The target is a PTS sugar transporter subunit IIA from Calditrichota, a member of the protein family that relays phosphate during bacterial sugar uptake.

Target sequence: MKLSEILTPDVIVAPLKSSNKKHAINELLDVLHEKELVKSREDALKDILTREKHLSTGMENGLAVPHAKSDSVDKLIIAFGFHREGIEFESLDGKPAHFIFLVMSPRDTSGPHIQALASISRFLKNDDVRQRLLEAPNKDDIYDILCEG

Its binding site spans helices, loops and a little strand. Leu55, Met59, Val65, Leu92, Ile114 and Leu117 supply nonpolar surface, interspersed with His54, His67 and the charged side chains of Arg51, Glu60, Lys69, Arg122 and Lys125. The binder is a 92-residue minibinder that meets this site mainly through its first and fourth helices.

Starting binder sequence: MTKKQILRNIQKKMLKDKESAEKHIKLLKKFAKRVRKKDKDKADKLEEIAKIMEKKVKGEMDEEELFLIVISFFLELLDEIYEFIKYIKENE

Predicted structure:
Amino acid sequence: MKLSEILTPDVIVAPLKSSNKKHAINELLDVLHEKELVKSREDALKDILTREKHLSTGMENGLAVPHAKSDSVDKLIIAFGFHREGIEFESLDGKPAHFIFLVMSPRDTSGPHIQALASISRFLKNDDVRQRLLEAPNKDDIYDILCEG
Amino acid sequence: MTKKQILRNIQKKMLKDKESAEKHIKLLKKFAKRVRKKDKDKADKLEEIAKIMEKKVKGEMDEEELFLIVISFFLELLDEIYEFIKYIKENE
């Protein structure tokens, strides 16, 4: 699965205005809700925060992947947020998250959800990709970088 | 050490080499059969994790990809993940 198949510039928030995990997730959900990809913003937020509370999704190298299965979405959707200074996500390496991928799918979805998570992890593992994202001047350039994945 | 770090370390030990990985994949499949008696959907998810572990062994997926996928099942398999860790210890 390529990120360009599920991500558009319309769901990229760069920079994220929020400096807090809960507010950043909400900021990304607002964009998804405006694009009519999320039926209930409040229910979607609850689903993601409930999942995040059980085990945080901050990984390594600035990556966080807040995610949930939810009745509030009809298909797999992804939003991407960039925060230059970083947001606390209780990451594996103790460092803040700069690259936040919000992933949601219907409750009866398994394969596409897994493929999206794997693709994000594989792409963001590349040091060059992360450096290029940090240096990107706008969301269109960020989108072009993400489309290489 | 955080809960996430502990889980990451357990995964690393299970997959330290091909022999260990194949042993633990077999144990996971056995455990999934026990779970299936009570909850088919959870057993299906455990079997899916076993298939993804097989992909990692074949070099088709790396350890970081596997970990993100395993924790994506965490809410749905919370008890089963802890019970499986206990199951491994009892069968070693």
């Amino acid at each position: 699965m390529k990120l360009s198949e599920i991500l558009t510039p319309d769901v990229i928030v760069a920079p994220l205005k929020s400096s807090n995990k809960k507010h950043a997730i909400n900021e990304l959900l607002d964009v998804l809700h405006e694009k009519e990809l999320v039926k209930s913003r409040e229910d979607a937020l609850k689903d993601i925060l409930t999942r995040e509370k059980h085990l945080s999704t901050g990984m390594e190298n600035g990556l966080a992947v807040p995610h949930a299965k939810s009745d509030s979405v009809d298909k797999l959707i992804i939003a991407f947020g960039f925060h230059r200074e970083g947001i606390e996500f209780e990451s594996l390496d103790g460092k803040p998250a700069h690259f936040i991928f919000l992933v949601m799918s219907p409750r009866d979805t398994s394969g596409p959800h897994i493929q999206a998570l794997a693709s994000i992890s594989r792409f963001l593992k590349n040091d060059d990709v992360r450096q290029r994202l940090l240096e990107a001047p706008n969301k269109d350039d960020i989108y072009d970088i993400l489309c290489e994945g | 050490m955080t809960k996430k770090q502990i889980l990451r370390n357990i995964q690393k030990k299970m997959l330290k080499d091909k022999e260990s990985a194949e042993k633990h994949i077999k144990l996971l499949k056995k455990f999934a059969k026990r779970v299936r008696k009570k909850d088919k959907d959870k057993a299906d998810k455990l079997e899916e994790i076993a298939k993804i572990m097989e992909k990692k062994v074949k070099g088709e997926m790396d350890e970081e990809e596997l970990f993100l996928i395993v924790i994506s099942f965490f809410l749905e398999l919370l008890d089963e993940i802890y019970e499986f860790i206990k199951y491994i210890k009892e069968n070693e």

All structures here are models, and every effect on binding is predicted from them rather than measured. Each variant edits the binder and is compared with the baseline, the best design up to that point.

Changing arginine 8 to tyrosine, in the first helix, gives a predicted gain. The arginine forms a salt bridge with target Glu60 and rests against target Leu92; the tyrosine keeps only the leucine contact. Binder Glu64 meanwhile settles against target Met59 and Glu60, while binder Phe74 loses target His54. An aromatic ring may suit this partly nonpolar loop surface better than a flexible cation. The variant becomes the baseline.

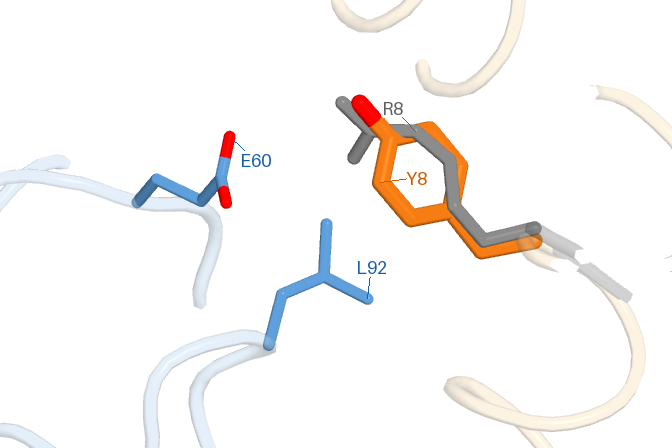
Arginine 8 to tyrosine beside target Glu60 and Leu92, with the old side chain in gray, the new one in orange and target residues in blue. In every panel, a dashed line is a polar contact in that particular model; the description keeps to bonds found in a majority of the models.

Editing phenylalanine 74 to tyrosine, in the fourth helix, leaves predicted affinity about the same. Both rings lie against target Leu55, and the tyrosine also reaches target His54. The hydroxyl seems to fit without adding much, and the baseline stands.

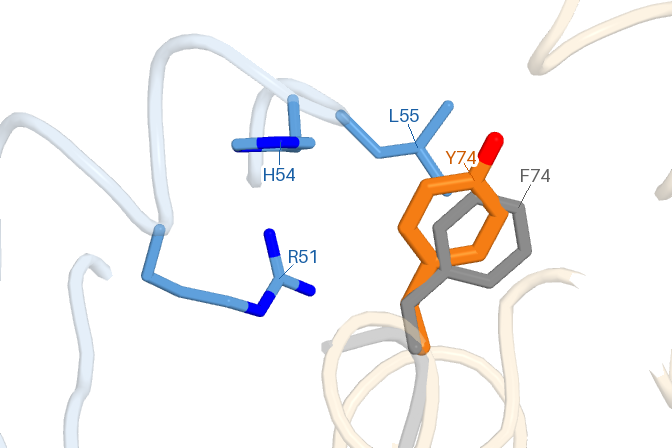
Phenylalanine 74 to tyrosine, with target Arg51, His54 and Leu55.

In the first helix, lysine 4 to serine is predicted to be tolerated. The lysine lies along target Leu55 and Leu92 and hydrogen-bonds to target Ser56, Gly58 and Glu90, whereas serine retains only the bonding to Ser56. New hydrogen bonds from binder Gln5 to the target Ser91 backbone and from binder Tyr8 to target Glu60 may compensate. The edit is not kept.

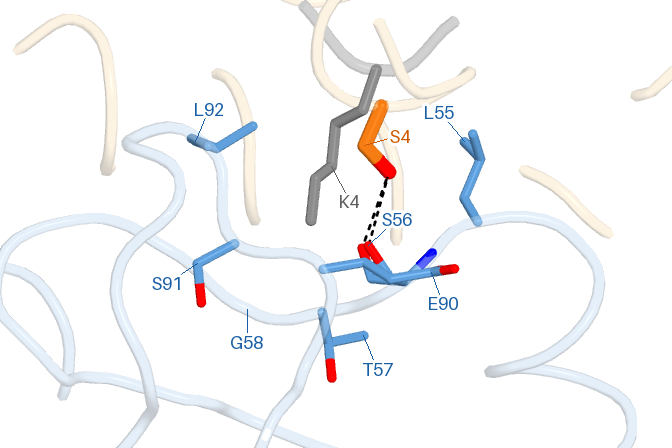
Lysine 4 to serine among target Leu55, Ser56, Gly58, Glu90 and Leu92.

Next door, glutamine 5 to tyrosine is predicted to diminish binding. The glutamine hydrogen-bonds to the backbone of target Leu92, a residue the tyrosine only grazes. The ring apparently gives up a well-placed polar interaction without finding a surface to cover, so Gln5 stays.

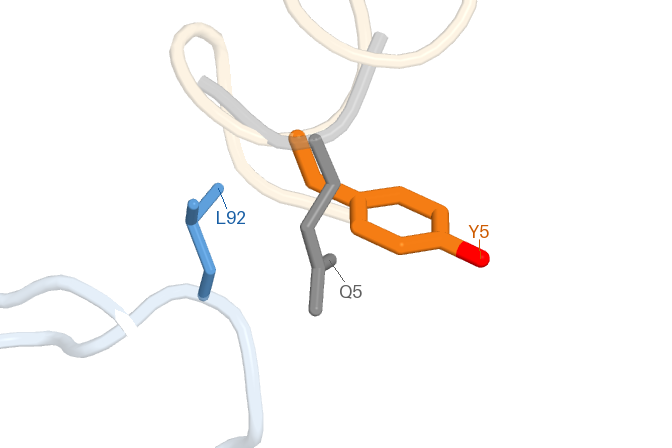
Glutamine 5 to tyrosine next to target Leu92.

With isoleucine 52 to phenylalanine, in the third helix, predicted binding is essentially unchanged. The larger side chain turns a marginal contact with target Ile114 into a full one, but binder Glu48 loses its own contact with that residue. The exchange may simply cancel out, and the baseline is retained.

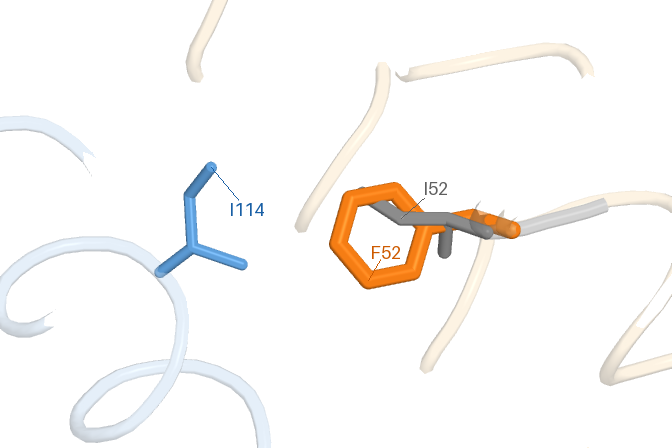
Isoleucine 52 to phenylalanine next to target Ile114.

Changing lysine 3 to aspartate brings a predicted loss. Near the start of the first helix, the lysine leans on target Leu55, while aspartate makes no lasting contact with the target. Its short, charged side chain probably cannot replace the hydrocarbon stretch of lysine, and the edit is dropped.

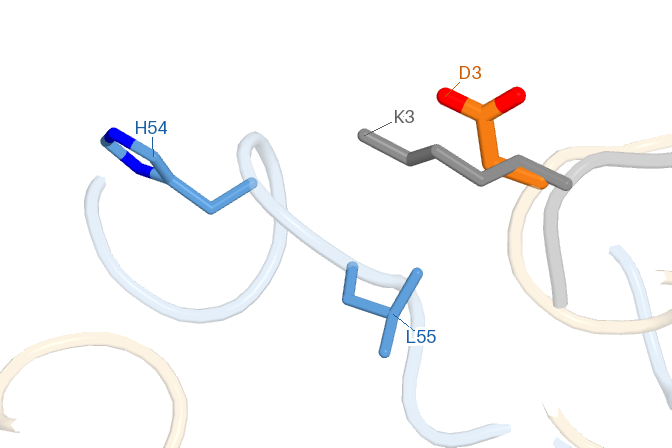
Lysine 3 to aspartate, with target His54 and Leu55.

The variant carrying serine 72 to glutamate, in the fourth helix, is predicted to bind much more weakly. The serine sits against target His67. Glutamate hydrogen-bonds to that histidine, but binder Lys3 and Leu7 lose target Leu55, and binder Glu48 loses target Ile114. These scattered losses suggest that a longer, charged residue here disturbs the seating of the binder. Ser72 is kept.

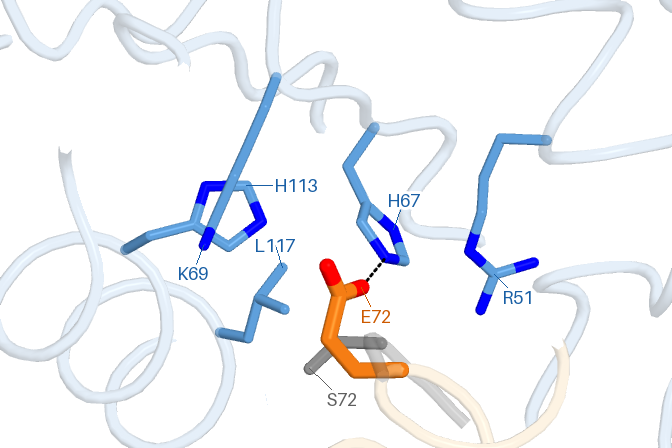
Serine 72 to glutamate among target Arg51, His67, Lys69, His113 and Leu117.

One helical turn earlier, leucine 68 to tryptophan causes a large predicted loss. The leucine nestles among target Met59, Val65 and Leu117. Tryptophan keeps these partners, adds target His67, Ile114 and Ala118, and hydrogen-bonds to target Ser121. However, the binder shifts, and its Lys3 and Leu7 again leave target Leu55. The indole is probably too bulky for the original fit, and Leu68 remains.

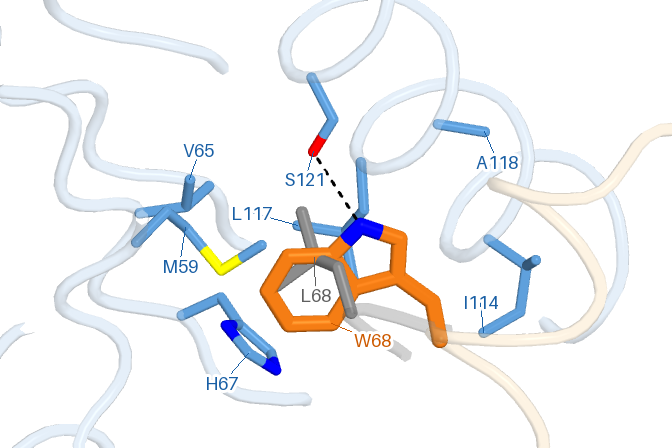
Leucine 68 to tryptophan, surrounded by target Met59, Val65, His67, Leu117 and Ser121.

Combining lysine 4 to tyrosine, glutamate 48 to glycine and leucine 78 to threonine is predicted to be highly damaging. Tyr4 spreads along the target loop from Leu55 to Met59 but lacks the hydrogen bond to target Glu90. Gly48, in the third helix, gives up a hydrogen bond to target Ser110 and contact with target Ile114, and Thr78, in the fourth, loses a faint contact with target His54. Binder Gln5 also loses its bond to target Leu92. Glycine may additionally destabilize its helix, but no single edit can be blamed, and none is kept.

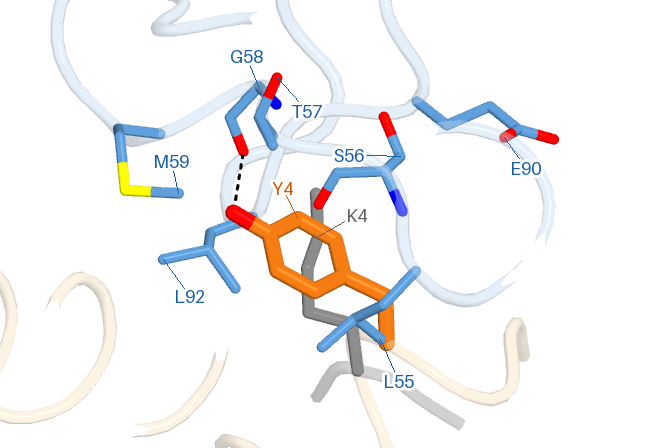
Lysine 4 to tyrosine, with target Leu55 through Met59, Glu90 and Leu92.

Combining aspartate 62 to glycine, glutamate 64 to glutamine and phenylalanine 74 to tyrosine is predicted to boost binding. Asp62, in the loop before the fourth helix, and Glu64, within that helix, both surrender salt bridges to target Lys125. Gln64 still touches target Met59 and hydrogen-bonds to the target Glu60 backbone, now without placing a negative charge beside that glutamate. Tyr74 adds target His54, as it did alone without predicted benefit. Reduced repulsion or a more pliable loop could contribute, but this variant does not separate them. All three edits enter the baseline.

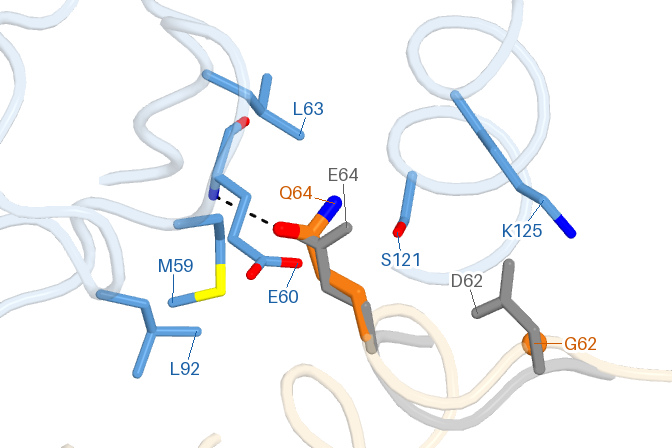
Glutamate 64 to glutamine and aspartate 62 to glycine, with target Met59, Glu60 and Lys125.

When lysine 4 to isoleucine, glutamine 64 to asparagine and glutamate 65 to isoleucine are made together, predicted affinity falls sharply. Ile4 touches target Leu55 and Leu92 but makes none of the lysine's hydrogen bonds. The shorter Asn64 loses target Met59 and the bond to the target Glu60 backbone. Ile65 stays against target Ala118 and Arg122 but cannot form the salt bridge to the arginine. Any of these losses may contribute, and the baseline is unchanged.

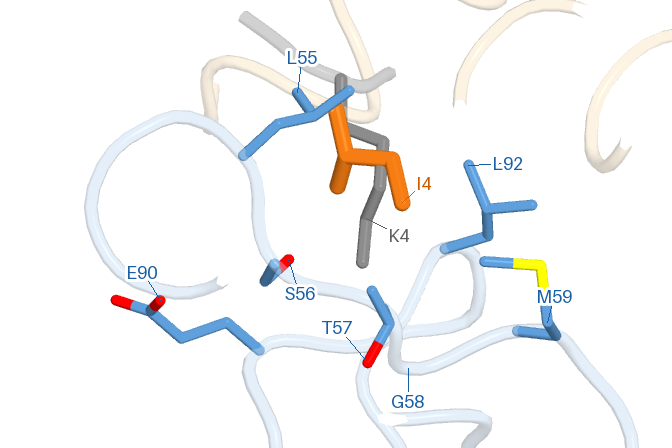
Lysine 4 to isoleucine among target Leu55, Ser56, Gly58, Glu90 and Leu92.

On its own, lysine 4 to leucine is predicted to be advantageous. Leucine also forgoes the lysine's hydrogen bonds, yet keeps contact with target Leu55, Ser56 and Leu92. A plausible reading is that those bonds scarcely repay the cost of removing water from a charged group, while leucine covers the nonpolar surface without that cost. This would also fit the neutral result for serine, which sheds both the charge and the nonpolar contact. Leu4 joins the baseline.

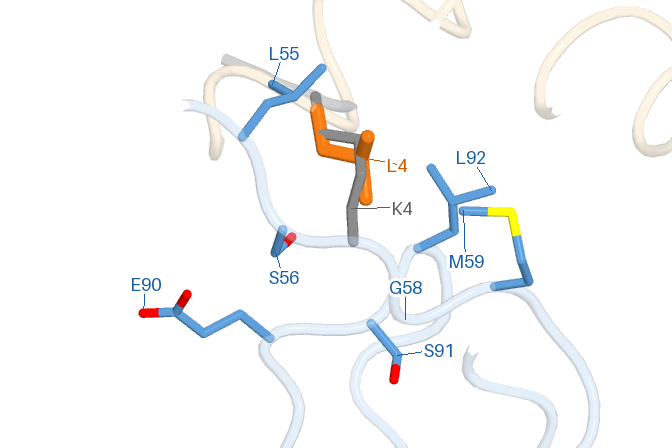
Lysine 4 to leucine, with target Leu55, Ser56, Glu90 and Leu92.

In the fourth helix, phenylalanine 67 to isoleucine is predicted to diminish binding greatly. The ring rests on target Leu92, whereas isoleucine only brushes that residue and target Met59. Binder Leu4 also loses target Ser56. The shorter, branched side chain seems unable to span the gap to the target loops, so Phe67 stays.

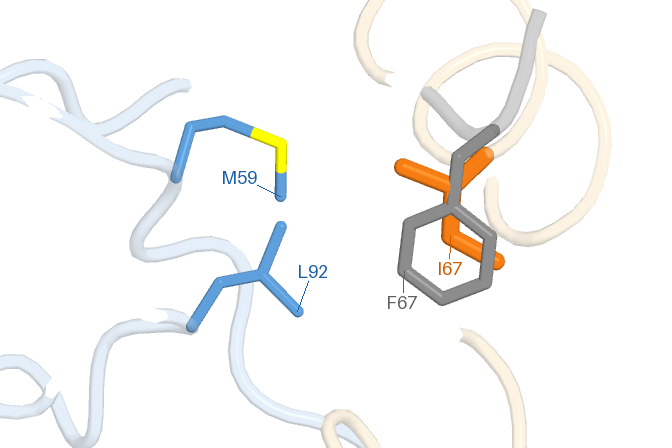
Phenylalanine 67 to isoleucine near target Met59 and Leu92.

Changing glutamine 64 to leucine makes no appreciable difference to predicted affinity. Leucine preserves the contact with target Met59 but drops the hydrogen bond to the target Glu60 backbone, which suggests that this bond is dispensable. The baseline keeps glutamine.

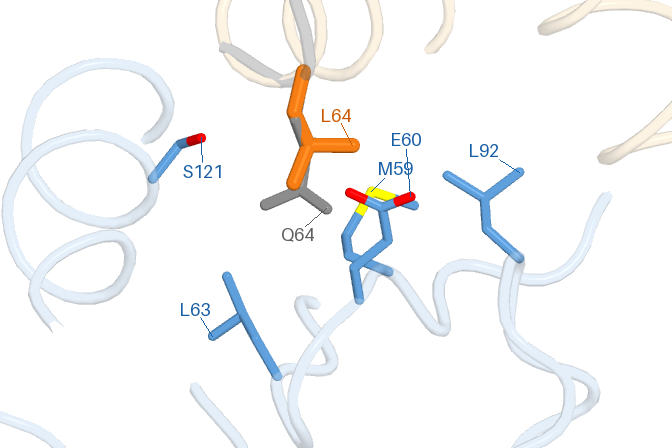
Glutamine 64 to leucine, with target Met59, Glu60 and Leu63.

Reverting glutamine 64 to glutamate is also predicted to be neutral, and is not adopted. Glutamate keeps the glutamine's contacts and adds a hydrogen bond to target Ser121, perhaps offsetting renewed repulsion from target Glu60. Removing this charge is therefore unlikely to explain the earlier three-edit predicted gain by itself.

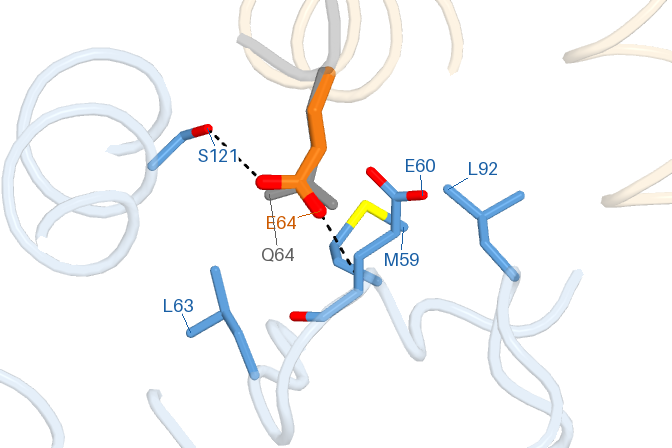
Glutamine 64 to glutamate, with target Met59, Glu60 and Ser121.

A variant with lysine 3 to valine, glutamine 64 to methionine and glutamate 65 to tryptophan is predicted to bind far more weakly. Val3 still touches target Leu55 but loses a hydrogen bond to the target His54 backbone. Met64 trades its hydrogen bond for broader contact across target Met59, Glu60 and Leu92. Trp65 remains beside target Ala118 and Ser121 but forfeits the salt bridge to target Arg122. Both variants that replace Glu65 fare poorly, hinting that the bridge matters, although neither isolates it. The edits are discarded.

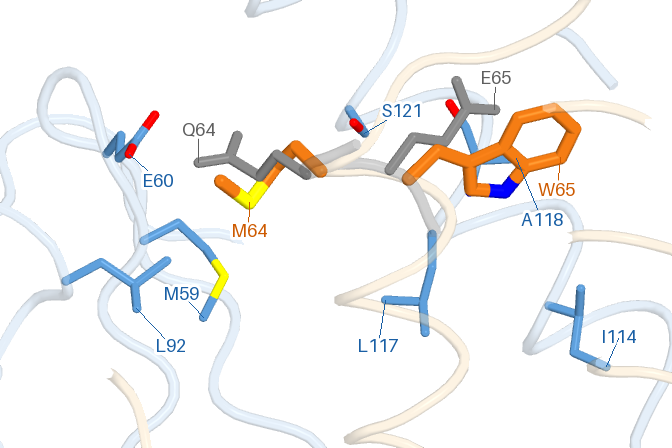
Glutamate 65 to tryptophan and glutamine 64 to methionine, with target Met59, Glu60, Leu92, Ala118 and Ser121.

Together, leucine 4 to serine, lysine 51 to glutamate and lysine 56 to valine produce a large predicted loss. Ser4 hydrogen-bonds to the target Ser56 backbone but abandons the leucine's nonpolar contacts. Binder Lys3 detaches from target His54 and Leu55, and the hydrogen bond from binder Gln5 moves from target Leu92 to Ser91. Binder positions 51 and 56, in the third helix, have no persistent target contact before or after, so contacts cannot explain any part they play. A loosened first helix may account for some of the loss, and the baseline stands.

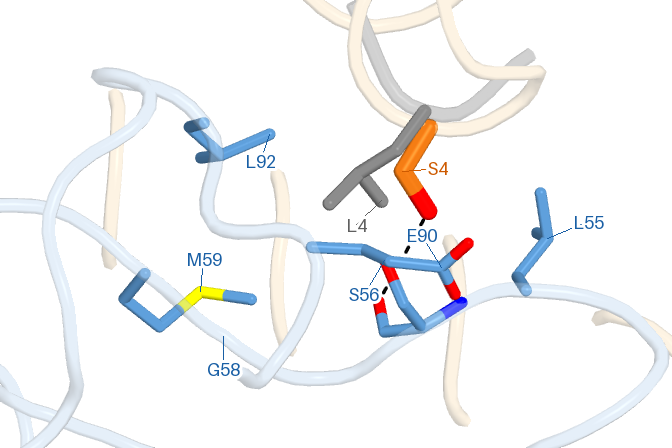
Leucine 4 to serine among target Leu55, Ser56 and Leu92.

The best design overall carries lysine 4 to leucine, arginine 8 to tyrosine, aspartate 62 to glycine, glutamate 64 to glutamine and phenylalanine 74 to tyrosine. It is predicted to bind much more tightly than the starting design, and its interface is modeled with confidence.

Final binder sequence: MTKLQILYNIQKKMLKDKESAEKHIKLLKKFAKRVRKKDKDKADKLEEIAKIMEKKVKGEMGEQELFLIVISFYLELLDEIYEFIKYIKENE

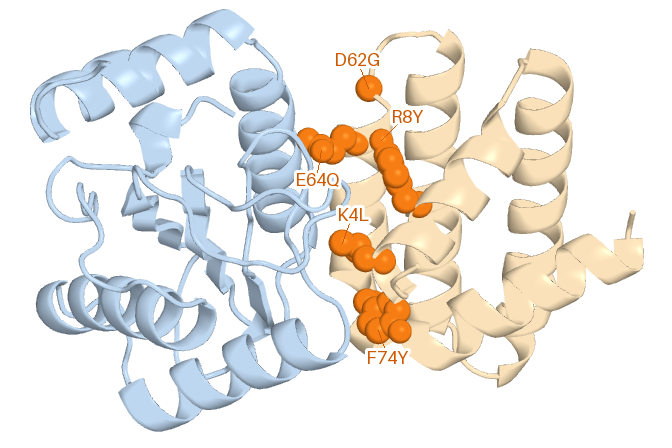
The whole final complex, with the target in pale blue, the binder in pale orange and side chains that differ from the start as orange spheres.

Against this target, the predictions favor a binder that covers the nonpolar loop residues without overfilling the center of the site. On the first helix, that means Leu4 against target Leu55 and Leu92, with Leu7 on the former and an aromatic Tyr8 on the latter. They are supported by the long side chain of Lys3 and a hydrogen-bonding Gln5. On the fourth helix, the predictions favor the ring of Phe67 against target Leu92, a medium-sized aliphatic Leu68 among target Met59, Val65 and Leu117, and a small residue at position 72. Binder Glu65, paired with target Arg122, appears worth keeping, though the evidence comes from combined edits. Binder Ile69 and Phe73 on target Ile114, Ile71 and Leu75 near target Arg51, and Glu76 paired with target Lys69 extend the modeled interface but are untested.

There is latitude at binder position 64, where glutamine, glutamate and leucine all reach target Met59, and at positions 52 and 74, which accept phenylalanine and tyrosine respectively. The predictions argue against aspartate at binder position 3, tyrosine at 5, isoleucine at 67, tryptophan at 68 and glutamate at 72. In particular, they disfavor a new hydrogen bond or extra bulk in the center when it draws the first helix away from target Leu55.